Side-chain edits to an antibody Fv against a Winogradskyella DUF1311 protein

The target is a DUF1311 domain-containing protein from Winogradskyella.

Target sequence (residues cited without a prefix): MRFRIFYKLLFGSMLFGFSQNTKDVGFIKEQTYLKYSEKVDCNNTSGSNFETRICLNIKLRRVDSIMLSKFDKFVNTVNNDSLKSIFLDYQKNWEAERKSISLLKSDGFKGHVEAIIYMSSMVELTKLRLKAIANILDEED

Starting Fv (heavy chain H: and light chain L:, each numbered sequentially): VH: EVQLQQSGAELVKPGASVKLSCTASGFDFEFLSMHWVKQRPEKGLEWIGRIYVLSGKAKYDPKFQDKATITADTSSNTAYLQLSSLTSEDTAVYYCAGEPGYALDYWGQGTTLTVSS VL: DIQMTQSPASLSASVGETVTITCRASGNANKFVAWYQQKQGKSPQLLVYNANKLGDGVPSRFSGSGSGTQYSLKINSLQPEDFGSYYCQHNDLLPSTFGGGTKLEIK

All structures and binding effects are computed rather than measured, and may be mistaken.

Step 1. The edit H:F31→L, in CDR-H1, replaces a ring that rests against K59, V63, I66 and K127. The model says it strengthens the interface, and it is carried into the baseline, the best design so far. Leucine keeps all these contacts except K59, while the H:G101 backbone gains a hydrogen bond to S69 and L:F32 reaches D72. A smaller aliphatic group may fit this helical surface better, letting neighbouring loops settle.

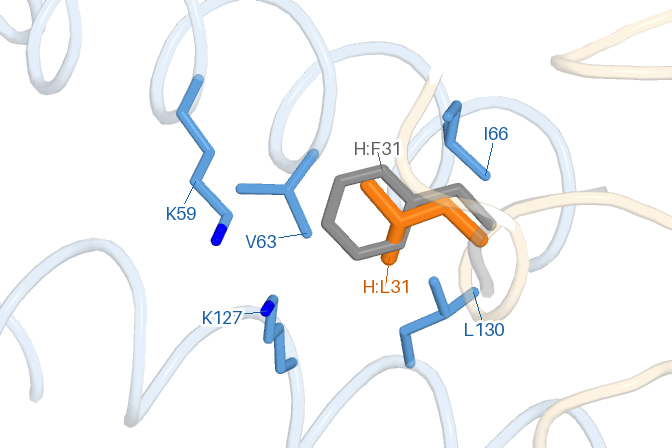
H:F31→L beside K59, V63, I66, K127 and L130, with the old side chain in gray, the new in orange and target residues in blue. Each close-up shows one of several predicted models, with close polar atoms joined by dashes; the discussion ignores those that don't recur across predictions.

Step 2. H:A103→P changes a CDR-H3 residue that has no lasting contact with the target. Once proline is in the sequence, predicted affinity is far lower, and the baseline stands. The model finds no reliable binding arrangement, so new contacts cannot be assessed. Proline restricts the backbone and removes its amide hydrogen, which may distort the loop bearing H:E99, H:G101 and H:Y102.

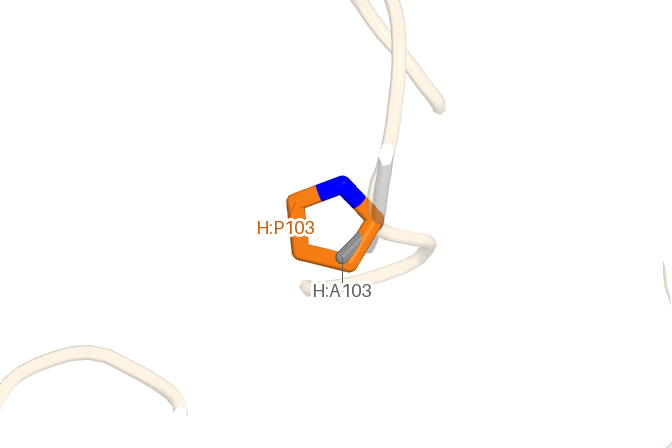
H:A103→P, with no target residue near enough to be drawn.

Step 3. H:Y52→D removes a CDR-H2 ring lying against L137 and D138. The variant, set against the baseline, is predicted to bind about equally well and is not retained. Aspartate only grazes K70 and A134, and the H:G101 backbone loses a hydrogen bond to K70. The contacts do not explain why these losses cost so little.

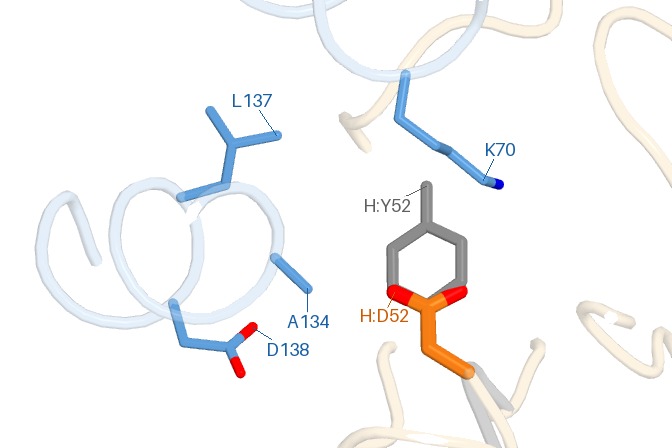
H:Y52→D with K70, A134, L137 and D138.

Step 4. H:S55→A, also in CDR-H2, removes a hydroxyl that hydrogen-bonds to D138. According to the model, the interface strengthens, and the edit joins the baseline. Alanine sits against A134, which H:Y52 now touches too. A close nonpolar fit is probably worth more here than a hydrogen bond that must compete with water.

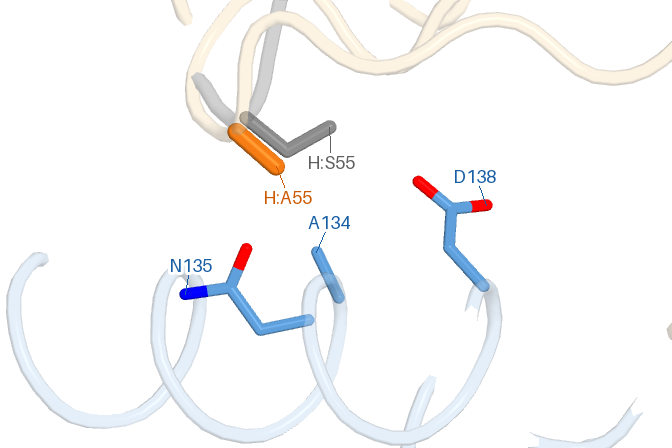
H:S55→A with A134, N135 and D138.

Step 5. H:S33→D places a negative charge where the CDR-H1 serine only brushes K70. With aspartate present, affinity is expected to be lower, and serine stays. A salt bridge to K70 forms and H:G101 gains a backbone hydrogen bond to K73, but H:R50 loses its bridge to D138 and H:Y52 leaves L137 and D138. The new ion pair seems to cost more in CDR-H2 than it returns.

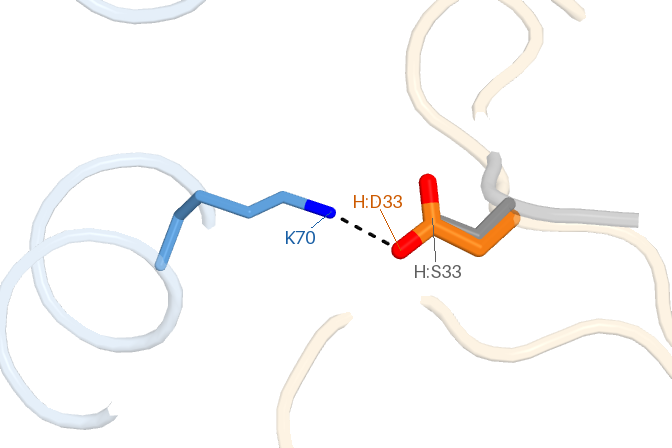
H:S33→D with K70.

Step 6. H:P100→K replaces a CDR-H3 proline in glancing contact with I66, S69 and K70. Compared with the baseline, the variant is an equivalent binder in the prediction and is set aside. Lysine lies against I66, H:S33 hydrogen-bonds to K70, and the H:G101 backbone bond moves from K70 to K73, while H:A55 loses A134. These gains and losses plausibly cancel.

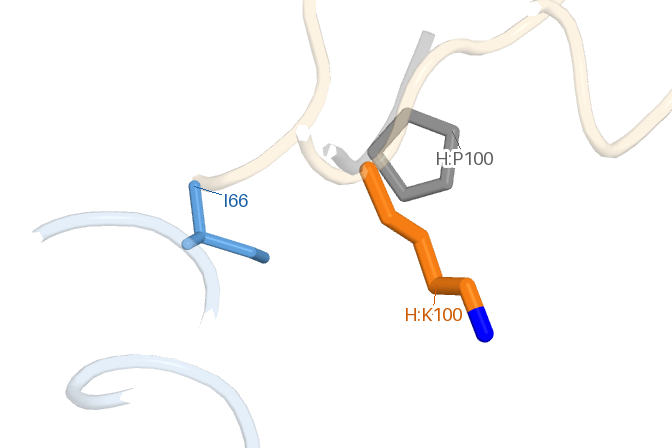
H:P100→K with I66.

Step 7. L:L93→V shortens a CDR-L3 side chain that touches T77 and L137. The model leaves the interface about as strong as before, and leucine is kept. Valine makes no persistent contact, although H:K59 now lies against D138 and hydrogen-bonds to its backbone. Either the leucine contributes little or the heavy-chain gain offsets its loss.

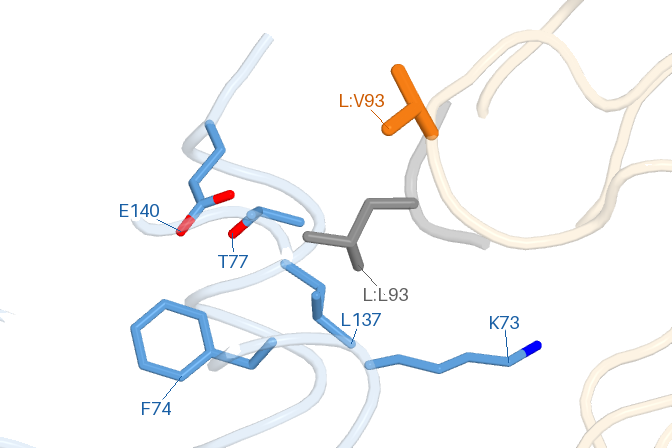
L:L93→V with K73, F74, T77, L137 and E140.

Step 8. H:D28→Q neutralises a CDR-H1 aspartate that, in this baseline, only skims the target's K59. Once glutamine is in place, computed affinity is lower, so the edit is dropped. Glutamine rests on K59 and hydrogen-bonds to R62. These added contacts probably fail to replace the attraction of a negative charge to two basic residues, which operates even without close contact.

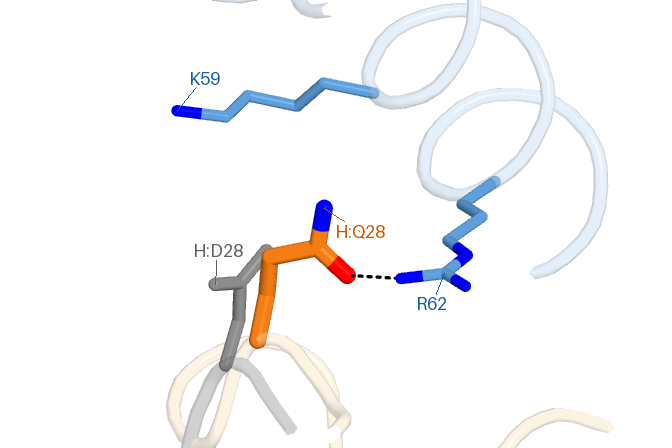
H:D28→Q with the target's K59 and R62.

Step 9. H:Y102→K replaces a CDR-H3 tyrosine that lies across S69 and D72 and hydrogen-bonds to D72. The variant is predicted to bind more weakly than the baseline and is discarded. Lysine merely grazes K73 and does not pair with D72. H:S33 and H:K59 gain contacts, while the H:G101 bond to K70 and the L:L93 contact with L137 disappear. Losing the ring and its hydroxyl is the likely cost.

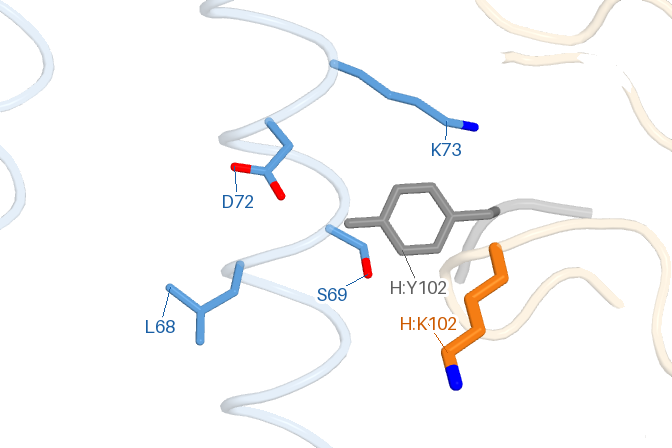
H:Y102→K with L68, S69, D72 and K73.

Step 10. H:E30→Y exchanges a CDR-H1 glutamate, salt-bridged to K127, for an aromatic residue. The model says this greatly weakens the interface, and glutamate remains. Tyrosine touches K127 but cannot balance its charge, and a backbone hydrogen bond to K73 passes from L:N91 to H:G101. Together with step 8, the result suggests that this basic patch favours acidic partners over added contact surface.

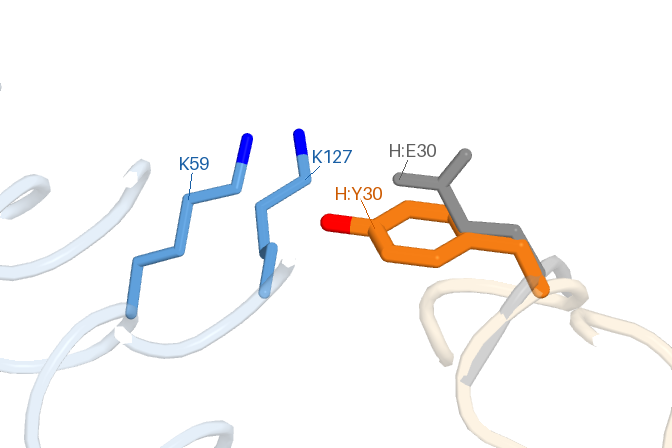
H:E30→Y with the target's K59 and K127.

Step 11. H:L54→E puts a carboxylate where a CDR-H2 leucine leans on L130 and K131. With this edit, predicted affinity falls sharply, and the baseline is unchanged. Glutamate touches K131 without forming a salt bridge and loses L130. H:S33 gains a hydrogen bond to K70, the H:G101 bond shifts from K70 to K73, and L:N91 loses its bond to K73. Despite the nearby lysines, the site appears to need a hydrophobic group against L130.

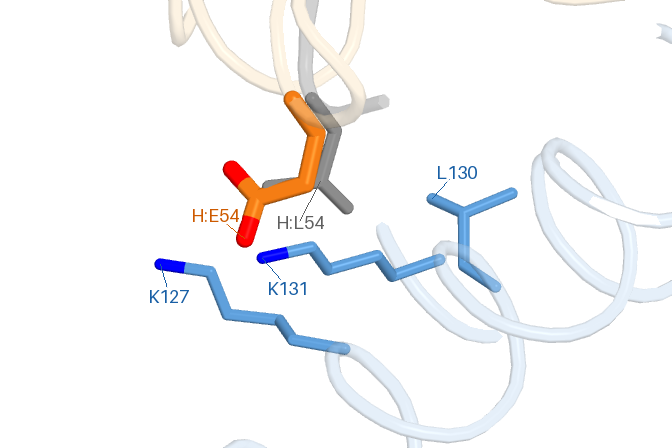
H:L54→E with K127, L130 and K131.

Step 12. L:D92→N removes the charge from a CDR-L3 residue at the fringe of K73. Set against the baseline, the variant is a stronger binder in the model and takes its place. Asparagine itself has no stable target contact. Elsewhere, H:E30 adds packing against K127 and H:K59 engages D138 and its backbone, while L:L93 releases T77 and L137. The benefit appears indirect and is not clearly explained by the contacts, since similar H:K59 gains brought no improvement in step 7.

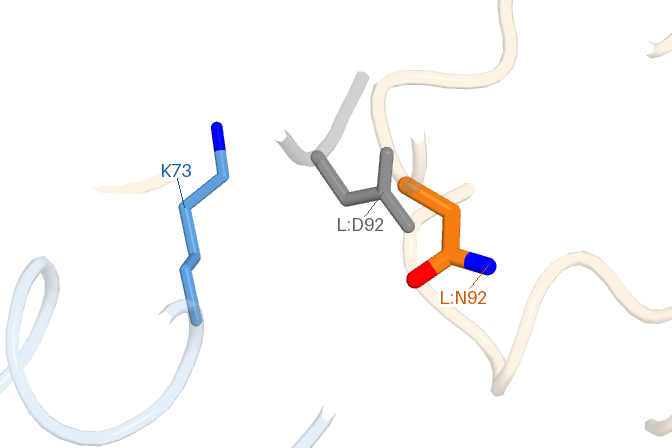
L:D92→N with K73.

Step 13. H:Y102→T substitutes a short hydroxyl-bearing residue for the tyrosine that covers S69 and hydrogen-bonds to D72. The model indicates a weaker interface, and the edit is not adopted. Threonine only brushes S69, and H:E99 loses its salt bridge to K73. A hydroxyl alone seems insufficient without a side chain long enough to carry it to D72.

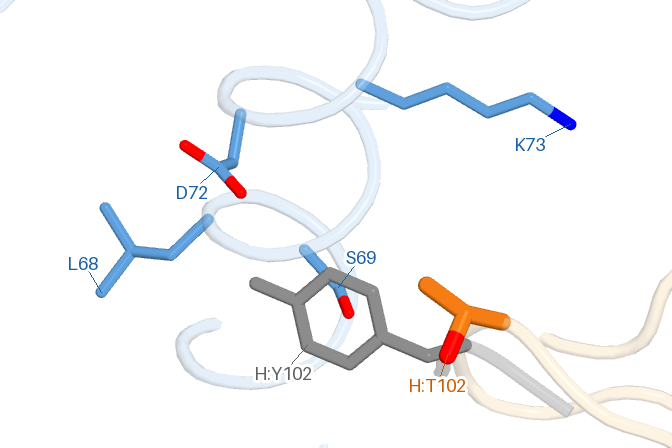
H:Y102→T with L68, S69, D72 and K73.

Step 14. L:N30→R lengthens a CDR-L1 residue in marginal contact with N76. Once arginine is introduced, expected affinity is essentially unchanged, and asparagine stays. Arginine lies along N76 and hydrogen-bonds to its backbone and to N79. At the interface edge, these bonds may only repay the cost of ordering a flexible side chain and displacing water.

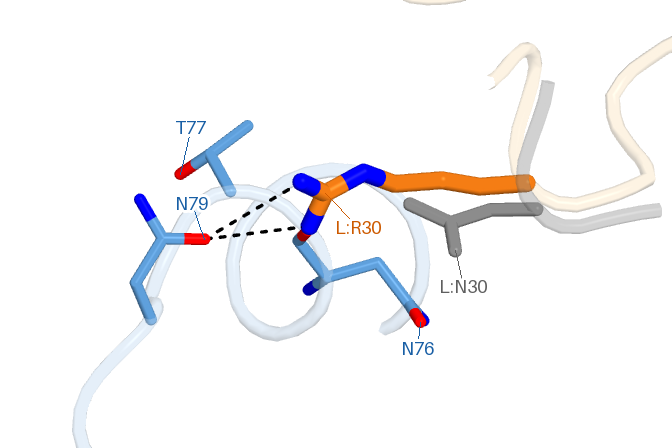
L:N30→R with N76, T77 and N79.

Step 15. H:Y102→I offers a branched hydrophobic group in place of the tyrosine engaging S69 and D72. Relative to the baseline, the variant is modelled as a weaker binder and is not kept. Isoleucine retains S69 but not D72. H:S33 gains a bond to K70 and H:R50 a bridge to D141, while H:Y52 leaves K70 and the H:E99 bridge to K73 breaks. Lysine, threonine and isoleucine all lose D72, suggesting that tyrosine's combination of reach, flat surface and hydroxyl matters.

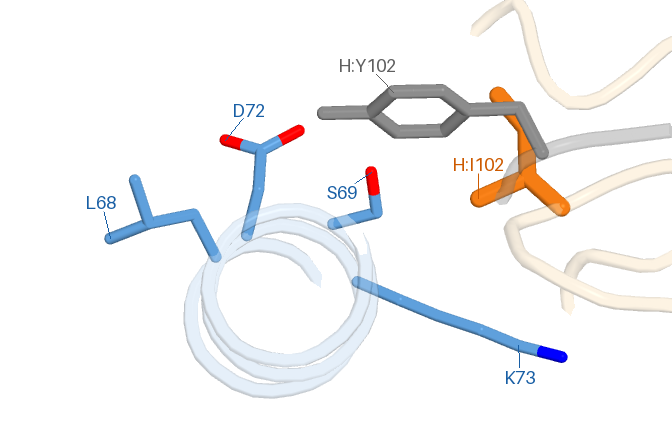
H:Y102→I with L68, S69, D72 and K73.

Step 16. H:K59→R alters a CDR-H2 lysine that touches D138, hydrogen-bonds to its backbone, and meets D141 through packing and a salt bridge. The model finds the interface strength about the same, and lysine is retained. Arginine preserves the D138 contacts and pairs with E140 instead of D141, while H:E30 loses its packing on K127. This acidic stretch apparently accommodates either positive side chain.

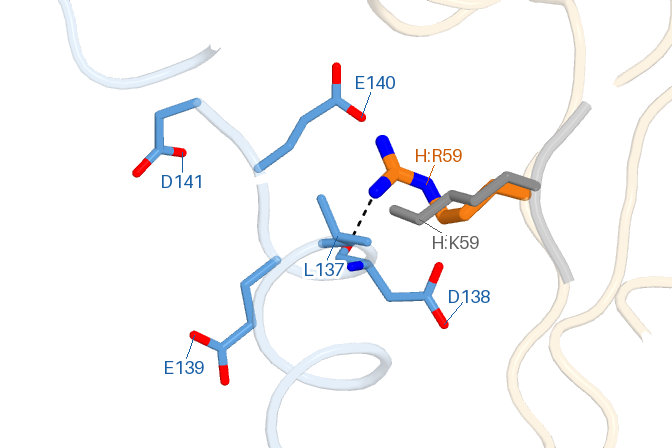
H:K59→R with L137, D138, E139, E140 and D141.

The best design carries H:F31→L + H:S55→A + L:D92→N. It is predicted to bind far better than the starting Fv, with a confidently modelled interface.

Final sequence: VH: EVQLQQSGAELVKPGASVKLSCTASGFDFELLSMHWVKQRPEKGLEWIGRIYVLAGKAKYDPKFQDKATITADTSSNTAYLQLSSLTSEDTAVYYCAGEPGYALDYWGQGTTLTVSS VL: DIQMTQSPASLSASVGETVTITCRASGNANKFVAWYQQKQGKSPQLLVYNANKLGDGVPSRFSGSGSGTQYSLKINSLQPEDFGSYYCQHNNLLPSTFGGGTKLEIK

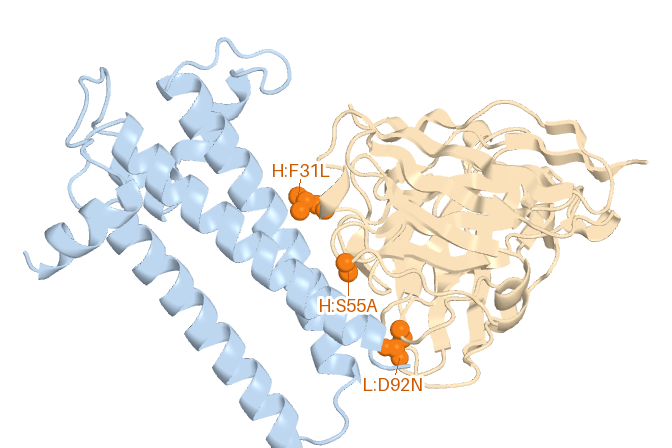
The whole final complex, with the target in pale blue, the binder in pale orange and side chains differing from the start as orange spheres.

On this mostly helical surface, the predictions favour compact nonpolar side chains at three places: leucine at H:31 against V63 and I66, leucine at H:54 against L130 and K131, and alanine at H:55 against A134. They favour acidic residues at H:28 and H:30, facing the target's K59 and K127, and tyrosine at H:102 across S69 and D72. Neutral asparagine is preferred to aspartate at L:92, and either lysine or arginine suits H:59 beside D138.

The modelled interface also includes H:F27 against R62 and I66, H:R50 paired with D138, H:E99 paired with K70 and K73, and L:F32 against D72, K73 and N76, although none of these binder residues is edited here. H:52, H:100, L:30 and L:93 each tolerate the one substitution tried.

The predictions most strongly disfavour proline at H:103, glutamate at H:54 and tyrosine at H:30. They also argue against removing the charge at H:28, adding aspartate at H:33, or exchanging H:Y102 for a residue that misses D72. A new hydrogen bond or salt bridge is not enough in itself, and should be weighed against the charge, packing and neighbouring contacts given up to make it.